Engineer: The target is a YHS domain-containing protein, or possibly one domain of it.

Target sequence: MLALVLPLLGAAGTAGAASLVTTIVTDPLTGIAIGGYDPVSYFTERTPQMGRGDFEYVWAGVPWHFASAANLEVFRRSPEIYAPQYGGHGAMGVARGYLSQGNPRIYTVFKQRLYFFYSPANREAFLLAPDQAALDGEAHWQSLSAQLSAR

Starting minibinder: MPPRRSRRRGFTRAENEAIKALIKSIIADPSLPDDTVIDLFFALTQLLPPEALEELDEMIIERHRRRSA

Computed backbone of the complex, before any changes:
Amino acid sequence: MLALVLPLLGAAGTAGAASLVTTIVTDPLTGIAIGGYDPVSYFTERTPQMGRGDFEYVWAGVPWHFASAANLEVFRRSPEIYAPQYGGHGAMGVARGYLSQGNPRIYTVFKQRLYFFYSPANREAFLLAPDQAALDGEAHWQSLSAQLSAR
Amino acid sequence: MPPRRSRRRGFTRAENEAIKALIKSIIADPSLPDDTVIDLFFALTQLLPPEALEELDEMIIERHRRRSA
């Protein structure tokens, strides 16, 4: 029993546990991802929709809420497409090499990916050159996510 | 071999203030093309700690608004 668990934890724990434990921004009181907003609704609605506890799916080690069963199923099939970039951390901060809490109400969808921001000024700065900001964020995210997992 | 200069470890307070002042002068220069200012802003703000950045963000956004109006 313990010997079988050790190999699995070793393999999955290096990659999976590091990703799952600390990379998604959650409500500190409830533990729900991205303040309970439905991540699919950012792509389908004029404004993001609050999810319901009736439609819950655990992914990346945290619960996600959805406005409908349909949105839950869409997310379940392809969560990486709909989840915010950088686990919902502020995208302009990540582009600059630091972590900040993304606000689910301050966002943009750029090239089919969801980005959250710490502040309206961060969002406006990002939008001055969003291709460059996204490239810079990709360059920093691996190191920043590793720092989160080391906690 | 000790880690070579990371942006976080390599700059003193005086150096951060000088970098911040340079960025402010670039943003304030009406003769520079907008694309040049934006490129320099993105490159140079990576040298600064997070606490130095809010004022600079506000300045570049205001420059953009004035020149887009």
């Amino acid at each position: 029993m313990l010997a079988l668990v050790l190999p699995l934890l070793g393999a999955a724990g290096t990659a999976g546990a590091a990703s799952l434990v600390t990379t998604i921004v959650t409500d500190p009181l409830t533990g729900i991802a991205i303040g309970g907003y439905d991540p699919v609704s950012y792509f389908t609605e004029r404004t993001p929709q609050m999810g319901r506890g009736d439609f819950e799916y655990v992914w990346a080690g945290v619960p996600w809420h959805f406005a409908s069963a349909a949105n839950l199923e869409v997310f379940r099939r392809s969560p990486e497409i709909y989840a915010p970039q950088y686990g919902g951390h502020g995208a302009m901060g990540v582009a600059r090499g630091y972590l900040s809490q993304g606000n689910p109400r301050i966002y943009t969808v750029f090239k089919q990916r969801l980005y959250f921001f710490y502040s309206p000024a961060n969002r406006e700065a990002f939008l001055l050159a969003p291709d460059q900001a996204a490239l810079d964020g990709e360059a920093h995210w691996q190191s920043l996510s590793a720092q989160l997992s080391a906690r | 071999m000790p880690p070579r200069r990371s942006r976080r470890r390599g700059f003193t307070r005086a150096e951060n203030e000088a970098i911040k002042a340079l960025i402010k002068s670039i943003i304030a220069d009406p003769s520079l093309p907008d694309d040049t200012v934006i490129d320099l802003f993105f490159a140079l703000t990576q040298l600064l700690p997070p606490e130095a950045l809010e004022e600079l963000d506000e300045m570049i956004i205001e420059r953009h608004r004035r020149r887009s109006a």

Analyst: All structures and outcomes here come from computational prediction, and none is measured.

Engineer: Is the binder predicted to bind better with its proline 3 changed to valine?

Analyst: No, about the same. Pro3, in the binder's N-terminal tail, has no lasting contact with the target. Valine reaches the target's Gln147 without apparent benefit, so the starting design stays.

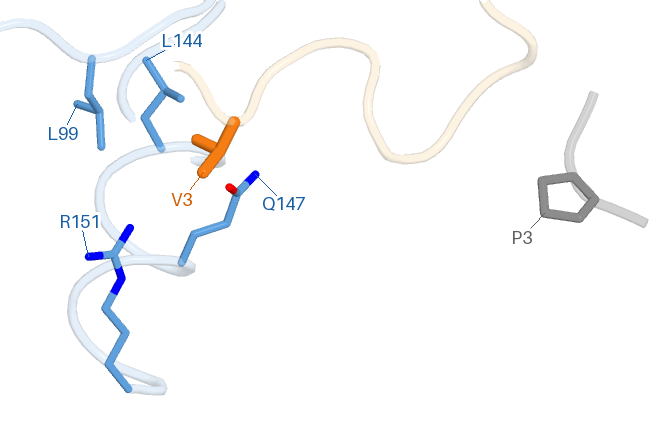
Proline 3 to valine, old binder overlaid on the new pose, with the old side chain gray, the new one orange, and target Leu99, Leu144, Gln147 and Arg151 blue. These views use one predicted model apiece and draw its polar contacts as dashes; the text counts only contacts that most of the models share.

Engineer: Would arginine 8 to threonine bind better or worse in the model?

Analyst: Neither; about the same. The tail loses a positive charge, but neither side chain settles against the target.

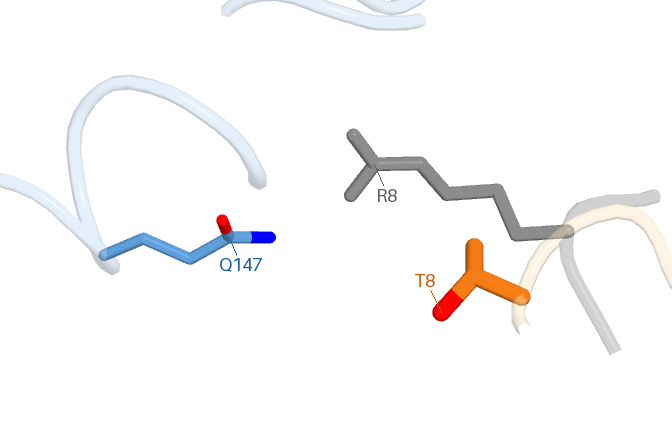
Arginine 8 to threonine, with target Gln147.

Engineer: Could phenylalanine 42 to tyrosine give a tighter predicted hold?

Analyst: No, a looser one. Phe42, on the binder's second helix, rests against the target's Met92, Ala129 and Ala133. As the binder shifts, tyrosine keeps these, adds Gln132, and hydrogen-bonds to the target backbone at Ala125, Phe126 and Ala129. Fitting a hydroxyl into this snug, largely nonpolar spot may cost more than those bonds return.

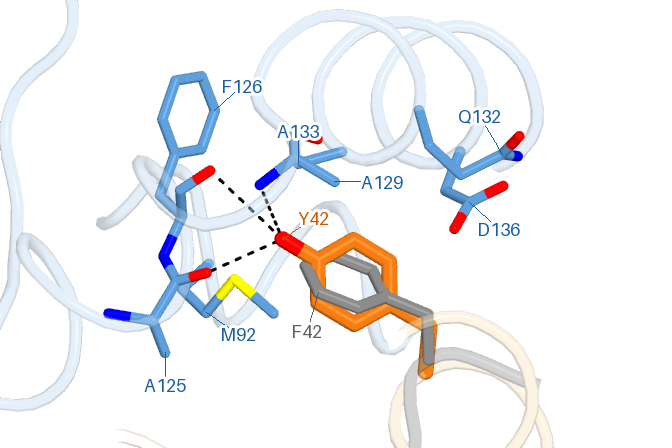
Phenylalanine 42 to tyrosine, with target residues including Met92, Ala125, Phe126 and Ala129.

Engineer: Does phenylalanine 42 to asparagine improve modelled binding, or is it a liability?

Analyst: Neither; it's neutral. The binder repositions, and the short asparagine only grazes the target's Met92 and Ala129. The site seems to tolerate a smaller side chain better than an enlarged ring. Phe42 stays.

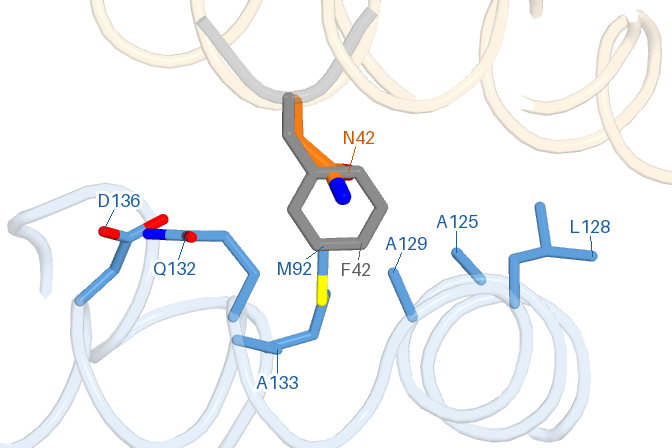
Phenylalanine 42 to asparagine, with target residues including Met92, Ala129 and Ala133.

Engineer: Could histidine 64 to leucine weaken the interaction?

Analyst: Yes, the predicted weakening is large. Both side chains lie against the target's Leu128 from the binder's third helix. The binder's Glu54 even gains a hydrogen bond to target Ser119, and its Asp57 meets target Ala121, so the contacts don't explain the loss.

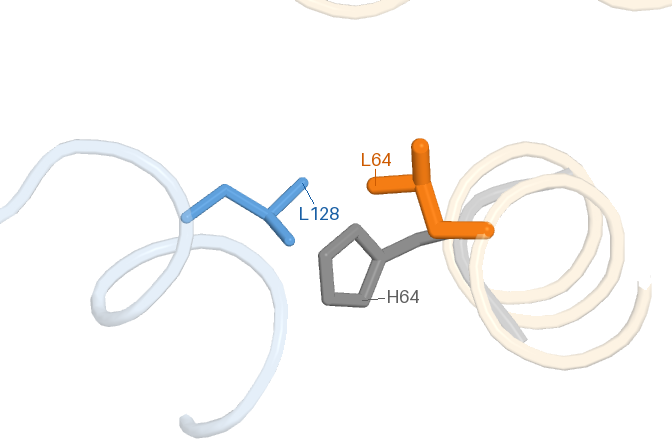
Histidine 64 to leucine, with target Leu128.

Engineer: Does arginine 8 to glutamine bring stronger computed binding than the best design so far?

Analyst: No, it matches it. The binder sits somewhat differently, but glutamine, like arginine and threonine, finds no regular partner on the target.

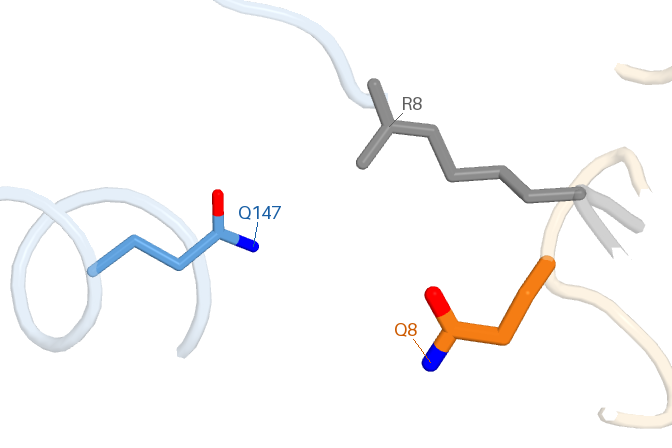
Arginine 8 to glutamine, with target Gln147.

Engineer: Is binding expected to be better with arginine 7 to isoleucine?

Analyst: No, about the same. The binder's Arg7 only brushes the target's Arg96 and His140. Isoleucine loses even that and the binder moves, suggesting those glancing contacts contribute little.

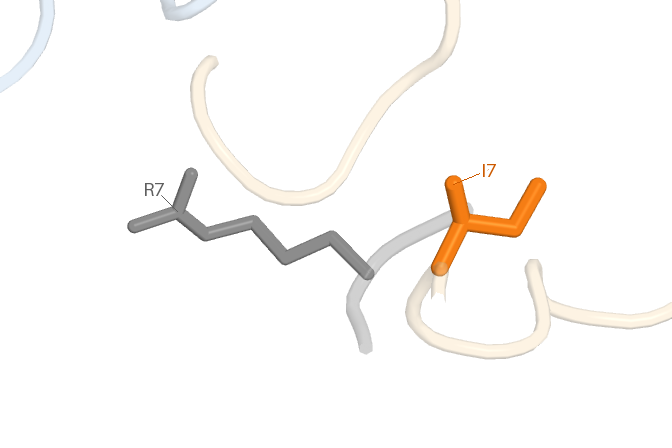
Arginine 7 to isoleucine, old binder overlaid on the new pose, with no target residue near enough to draw.

Engineer: Would isoleucine 61 to valine bind better or worse than the best design so far?

Analyst: Better, by prediction, so it is carried forward. On the binder's third helix, Ile61 contacts the target's Ala121 and Glu124, whereas valine contacts Glu124 and Ala125. The binder resettles: its Gln46 hydrogen-bonds to the backbone of target Ala95, its Glu54 bonds to target Ser119, and its Asp57 meets target Ala121. Removing one carbon may let the helices sit together more comfortably.

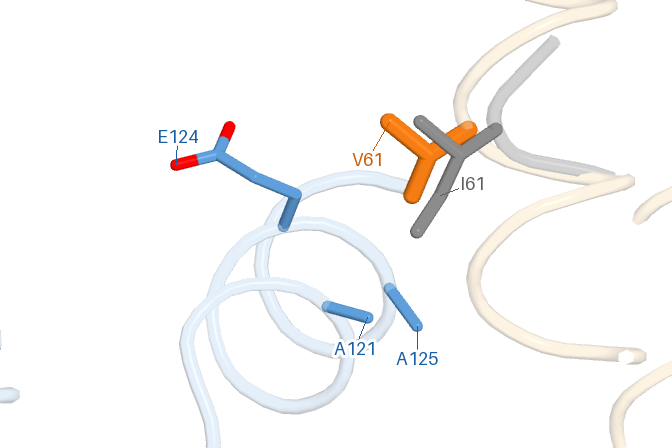
Isoleucine 61 to valine, with target Ala121, Glu124 and Ala125.

Engineer: With Val61 in place, could proline 3 to valine tighten the modelled hold?

Analyst: No, the hold stays similar. Where proline has no regular partner, valine now skims the target's Leu99 and Ser100. Its changing neighbours suggest a mobile tail.

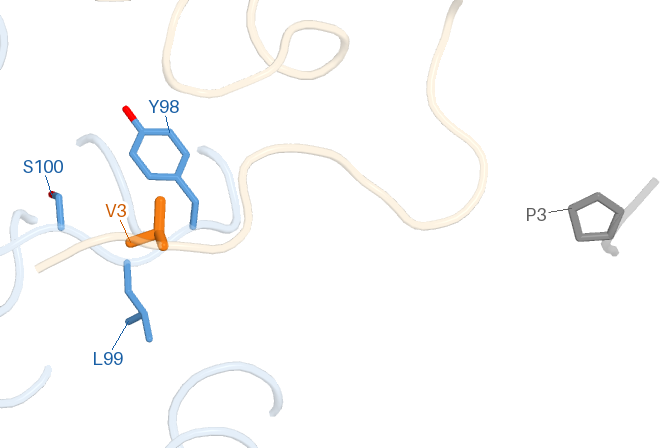
Proline 3 to valine, old binder overlaid on the new pose, with target Tyr98, Leu99 and Ser100.

Engineer: Does leucine 48 to phenylalanine improve predicted binding, or is it a liability?

Analyst: It's a serious liability. Position 48 lies in the loop between the binder's second and third helices, and neither residue maintains target contact. The contacts offer no explanation, though the bulkier ring might disturb how those helices fit together.

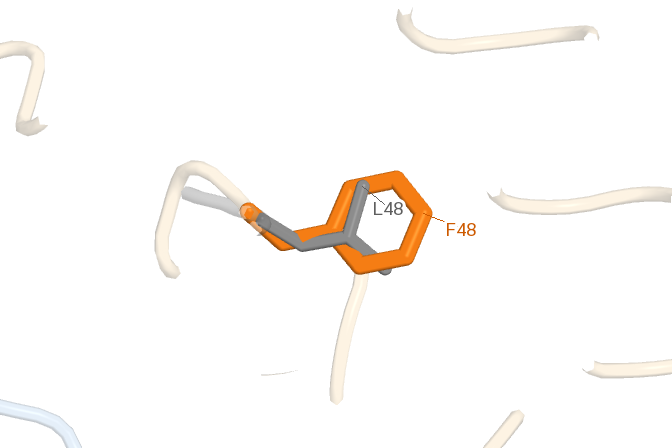
Leucine 48 to phenylalanine, with no target residue near enough to draw.

Engineer: Could methionine 1 to proline weaken the interaction?

Analyst: Unlikely; it is predicted to stay similar. This is the tip of the binder's tail, where neither residue engages the target consistently.

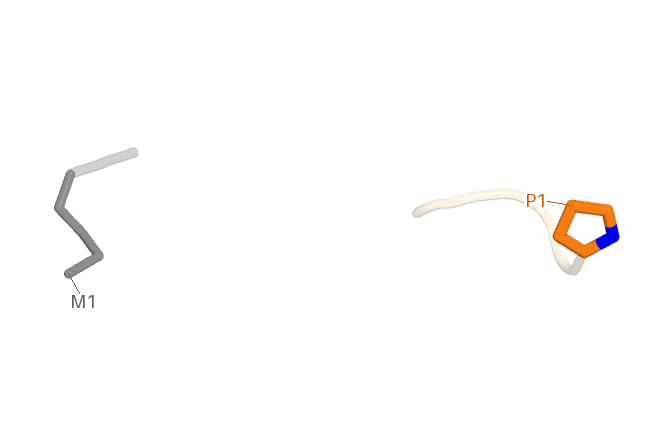
Methionine 1 to proline, old binder overlaid on the new pose, with no target residue near enough to draw.

Engineer: Does phenylalanine 42 to tyrosine bring stronger binding alongside Val61?

Analyst: No, predicted binding weakens. Tyrosine again keeps the ring's contacts with target Met92, Ala129 and Ala133, adding Gln132 and the same backbone hydrogen bonds. In both settings, extra hydrogen bonds fail to make a better design.

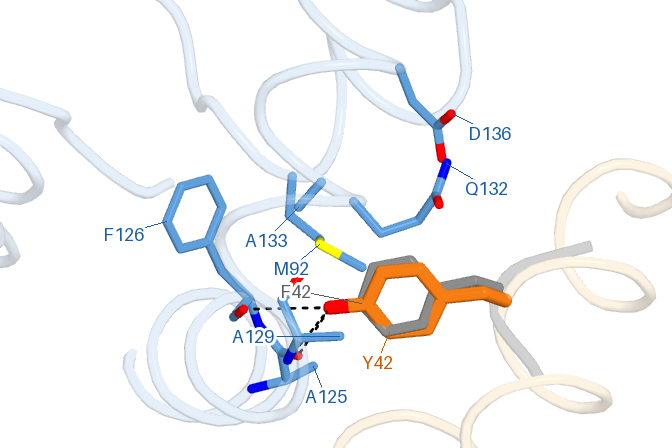
Phenylalanine 42 to tyrosine, with target residues including Met92, Ala129, Gln132 and Ala133.

Engineer: Does the modelled binder bind better with aspartate 57 to valine?

Analyst: No, far worse. From the binder's third helix, Asp57 forms a salt bridge with the target's Arg96, hydrogen-bonds to Asn122, and touches Ala121 and Ala125. Valine keeps only Ala121. The binder shifts, and its Glu54 loses target Ser119. New contacts, binder Phe41 with target Met92 and a salt bridge from binder Arg65 to target Glu124, don't compensate. The carboxylate is probably an anchor that a nonpolar group cannot replace.

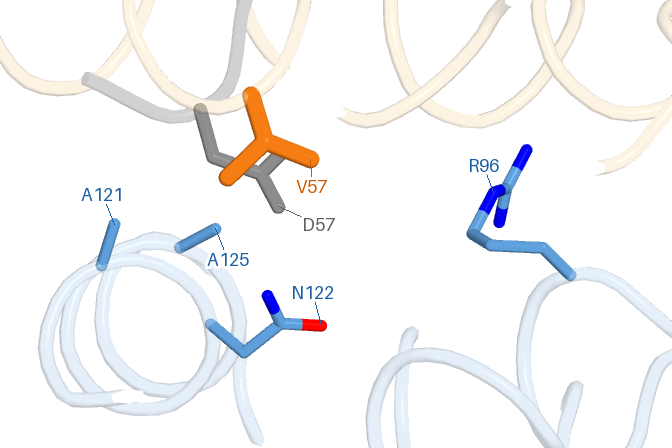
Aspartate 57 to valine, with target Arg96, Ala121, Asn122 and Ala125.

Engineer: Would histidine 64 to glutamate bind better or worse?

Analyst: Worse than the best design so far, in the model. Glutamate still touches the target's Leu128, as histidine does. With both a nonpolar and an acidic replacement faring badly, histidine's flat ring may matter, but the contacts don't show why.

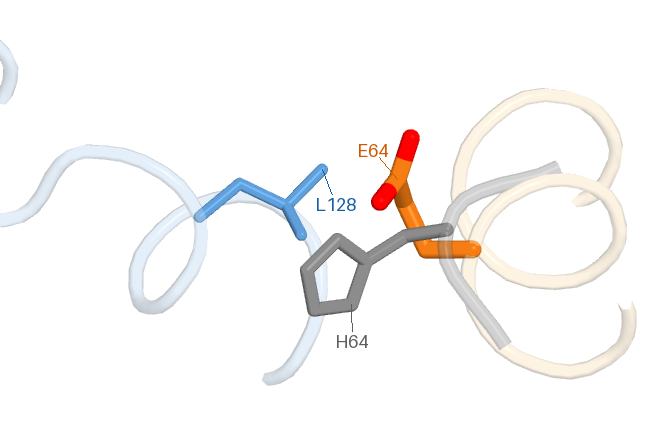
Histidine 64 to glutamate, with target Leu128.

Engineer: Could threonine 45 to proline give a tighter hold?

Analyst: No, a much looser predicted hold. Thr45, on the binder's second helix, hydrogen-bonds to the target's Arg96, which proline hardly reaches. The binder's Gln46 loses its bond to the target's Ala95 backbone and leans on Arg96, while its Phe41 meets target Ala125. Proline lacks both the hydroxyl and a backbone NH, so the lost bond and a distorted helix could both contribute.

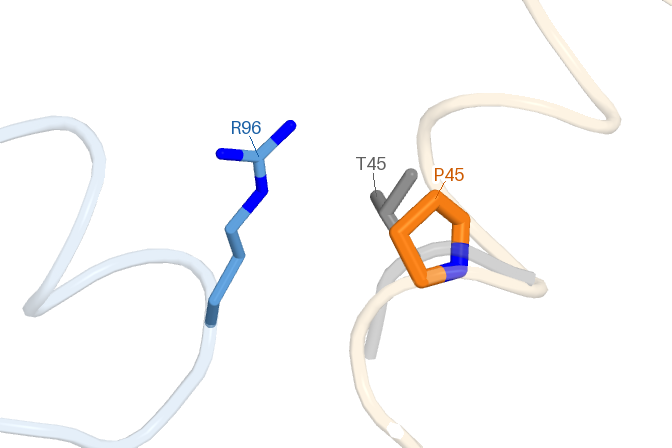
Threonine 45 to proline, with target Arg96.

Engineer: Does leucine 53 to alanine improve binding, or is it a liability?

Analyst: It improves predicted binding and joins Val61 in the best design so far. Both side chains touch the target's Arg96 from the binder's third helix. With alanine, the binder's Thr45 and Gln46 also press against Arg96, and its Glu54 forms a salt bridge with it. Binder Gln46, Glu54 and Asp57 give up target Ala95, Ser119 and Ala125, respectively. The smaller residue plausibly makes room for polar partners to surround the arginine.

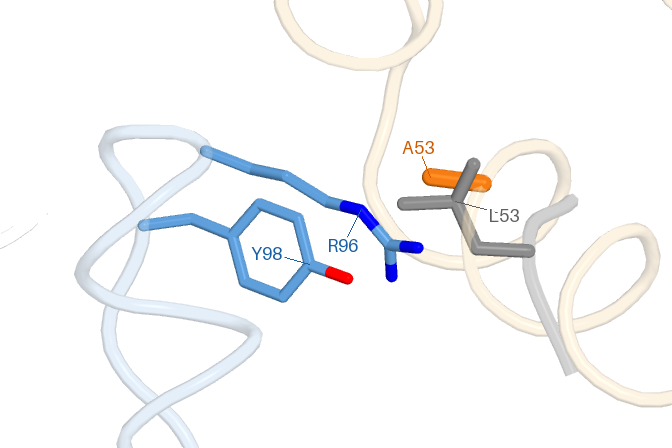
Leucine 53 to alanine, with target Arg96 and Tyr98.

Engineer: Could arginine 5 to alanine weaken the interaction?

Analyst: Unlikely; the prediction stays similar. Neither side chain holds on to the target from this tail position, so the charge appears dispensable.

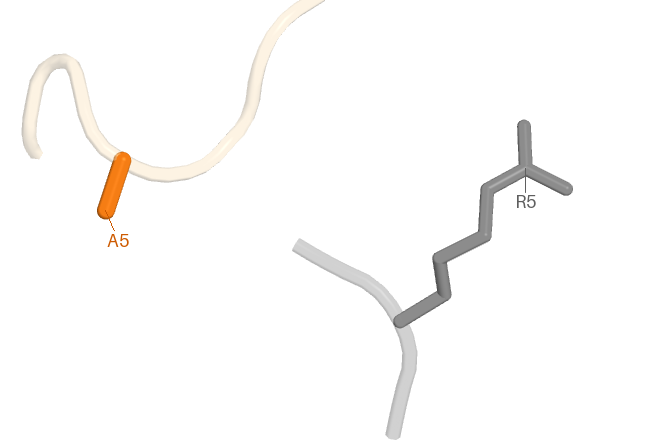
Arginine 5 to alanine, old binder overlaid on the new pose, with no target residue near enough to draw.

Engineer: Does arginine 4 to threonine bring stronger predicted binding?

Analyst: No, it matches the best design so far. This tail position has no persistent target contact before or after, and Arg4 stays.

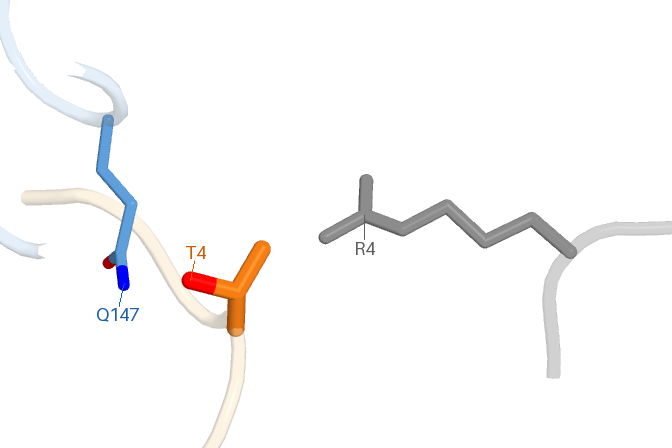
Arginine 4 to threonine, with target Gln147.

Engineer: Which design is best overall?

Analyst: The one combining isoleucine 61 to valine with leucine 53 to alanine. It is predicted to bind far better than the start, with a confidently modelled interface.

Final sequence: MPPRRSRRRGFTRAENEAIKALIKSIIADPSLPDDTVIDLFFALTQLLPPEAAEELDEMIVERHRRRSA

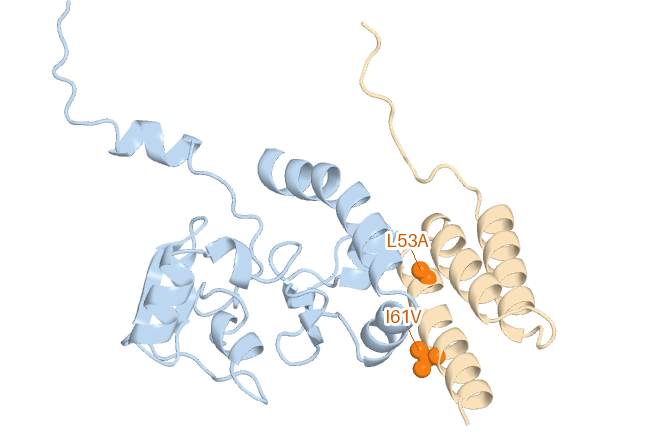
The whole final complex, target pale blue and binder pale orange, with side chains that differ from the start as orange spheres.

Engineer: What does this target want from a binder?

Analyst: The predictions favor polar partners around the target's Arg96: salt bridges from binder Asp57 and Glu54, both also hydrogen-bonded to target Asn122, and a hydrogen bond from binder Thr45. They favor smaller nonpolar side chains at binder positions 53 and 61, with alanine against target Arg96 and valine against target Glu124.

The binder's Ile38, Ile60 and His64 cover target Leu128, and histidine is the best residue tried at 64. Its Phe42 meets target Met92, Ala129 and Ala133, though asparagine does about as well. Binder Gln46 hydrogen-bonds to target Asp136 and His140, binder Pro50 and Glu54 lie against target Tyr98, and binder Glu58 touches target Ala121, but those positions are untested.

In the binder, the predictions argue against tyrosine at 42, proline at 45, phenylalanine at 48, valine in place of the acid at 57, and leucine or glutamate at 64. The changes tried in the N-terminal tail make little predicted difference.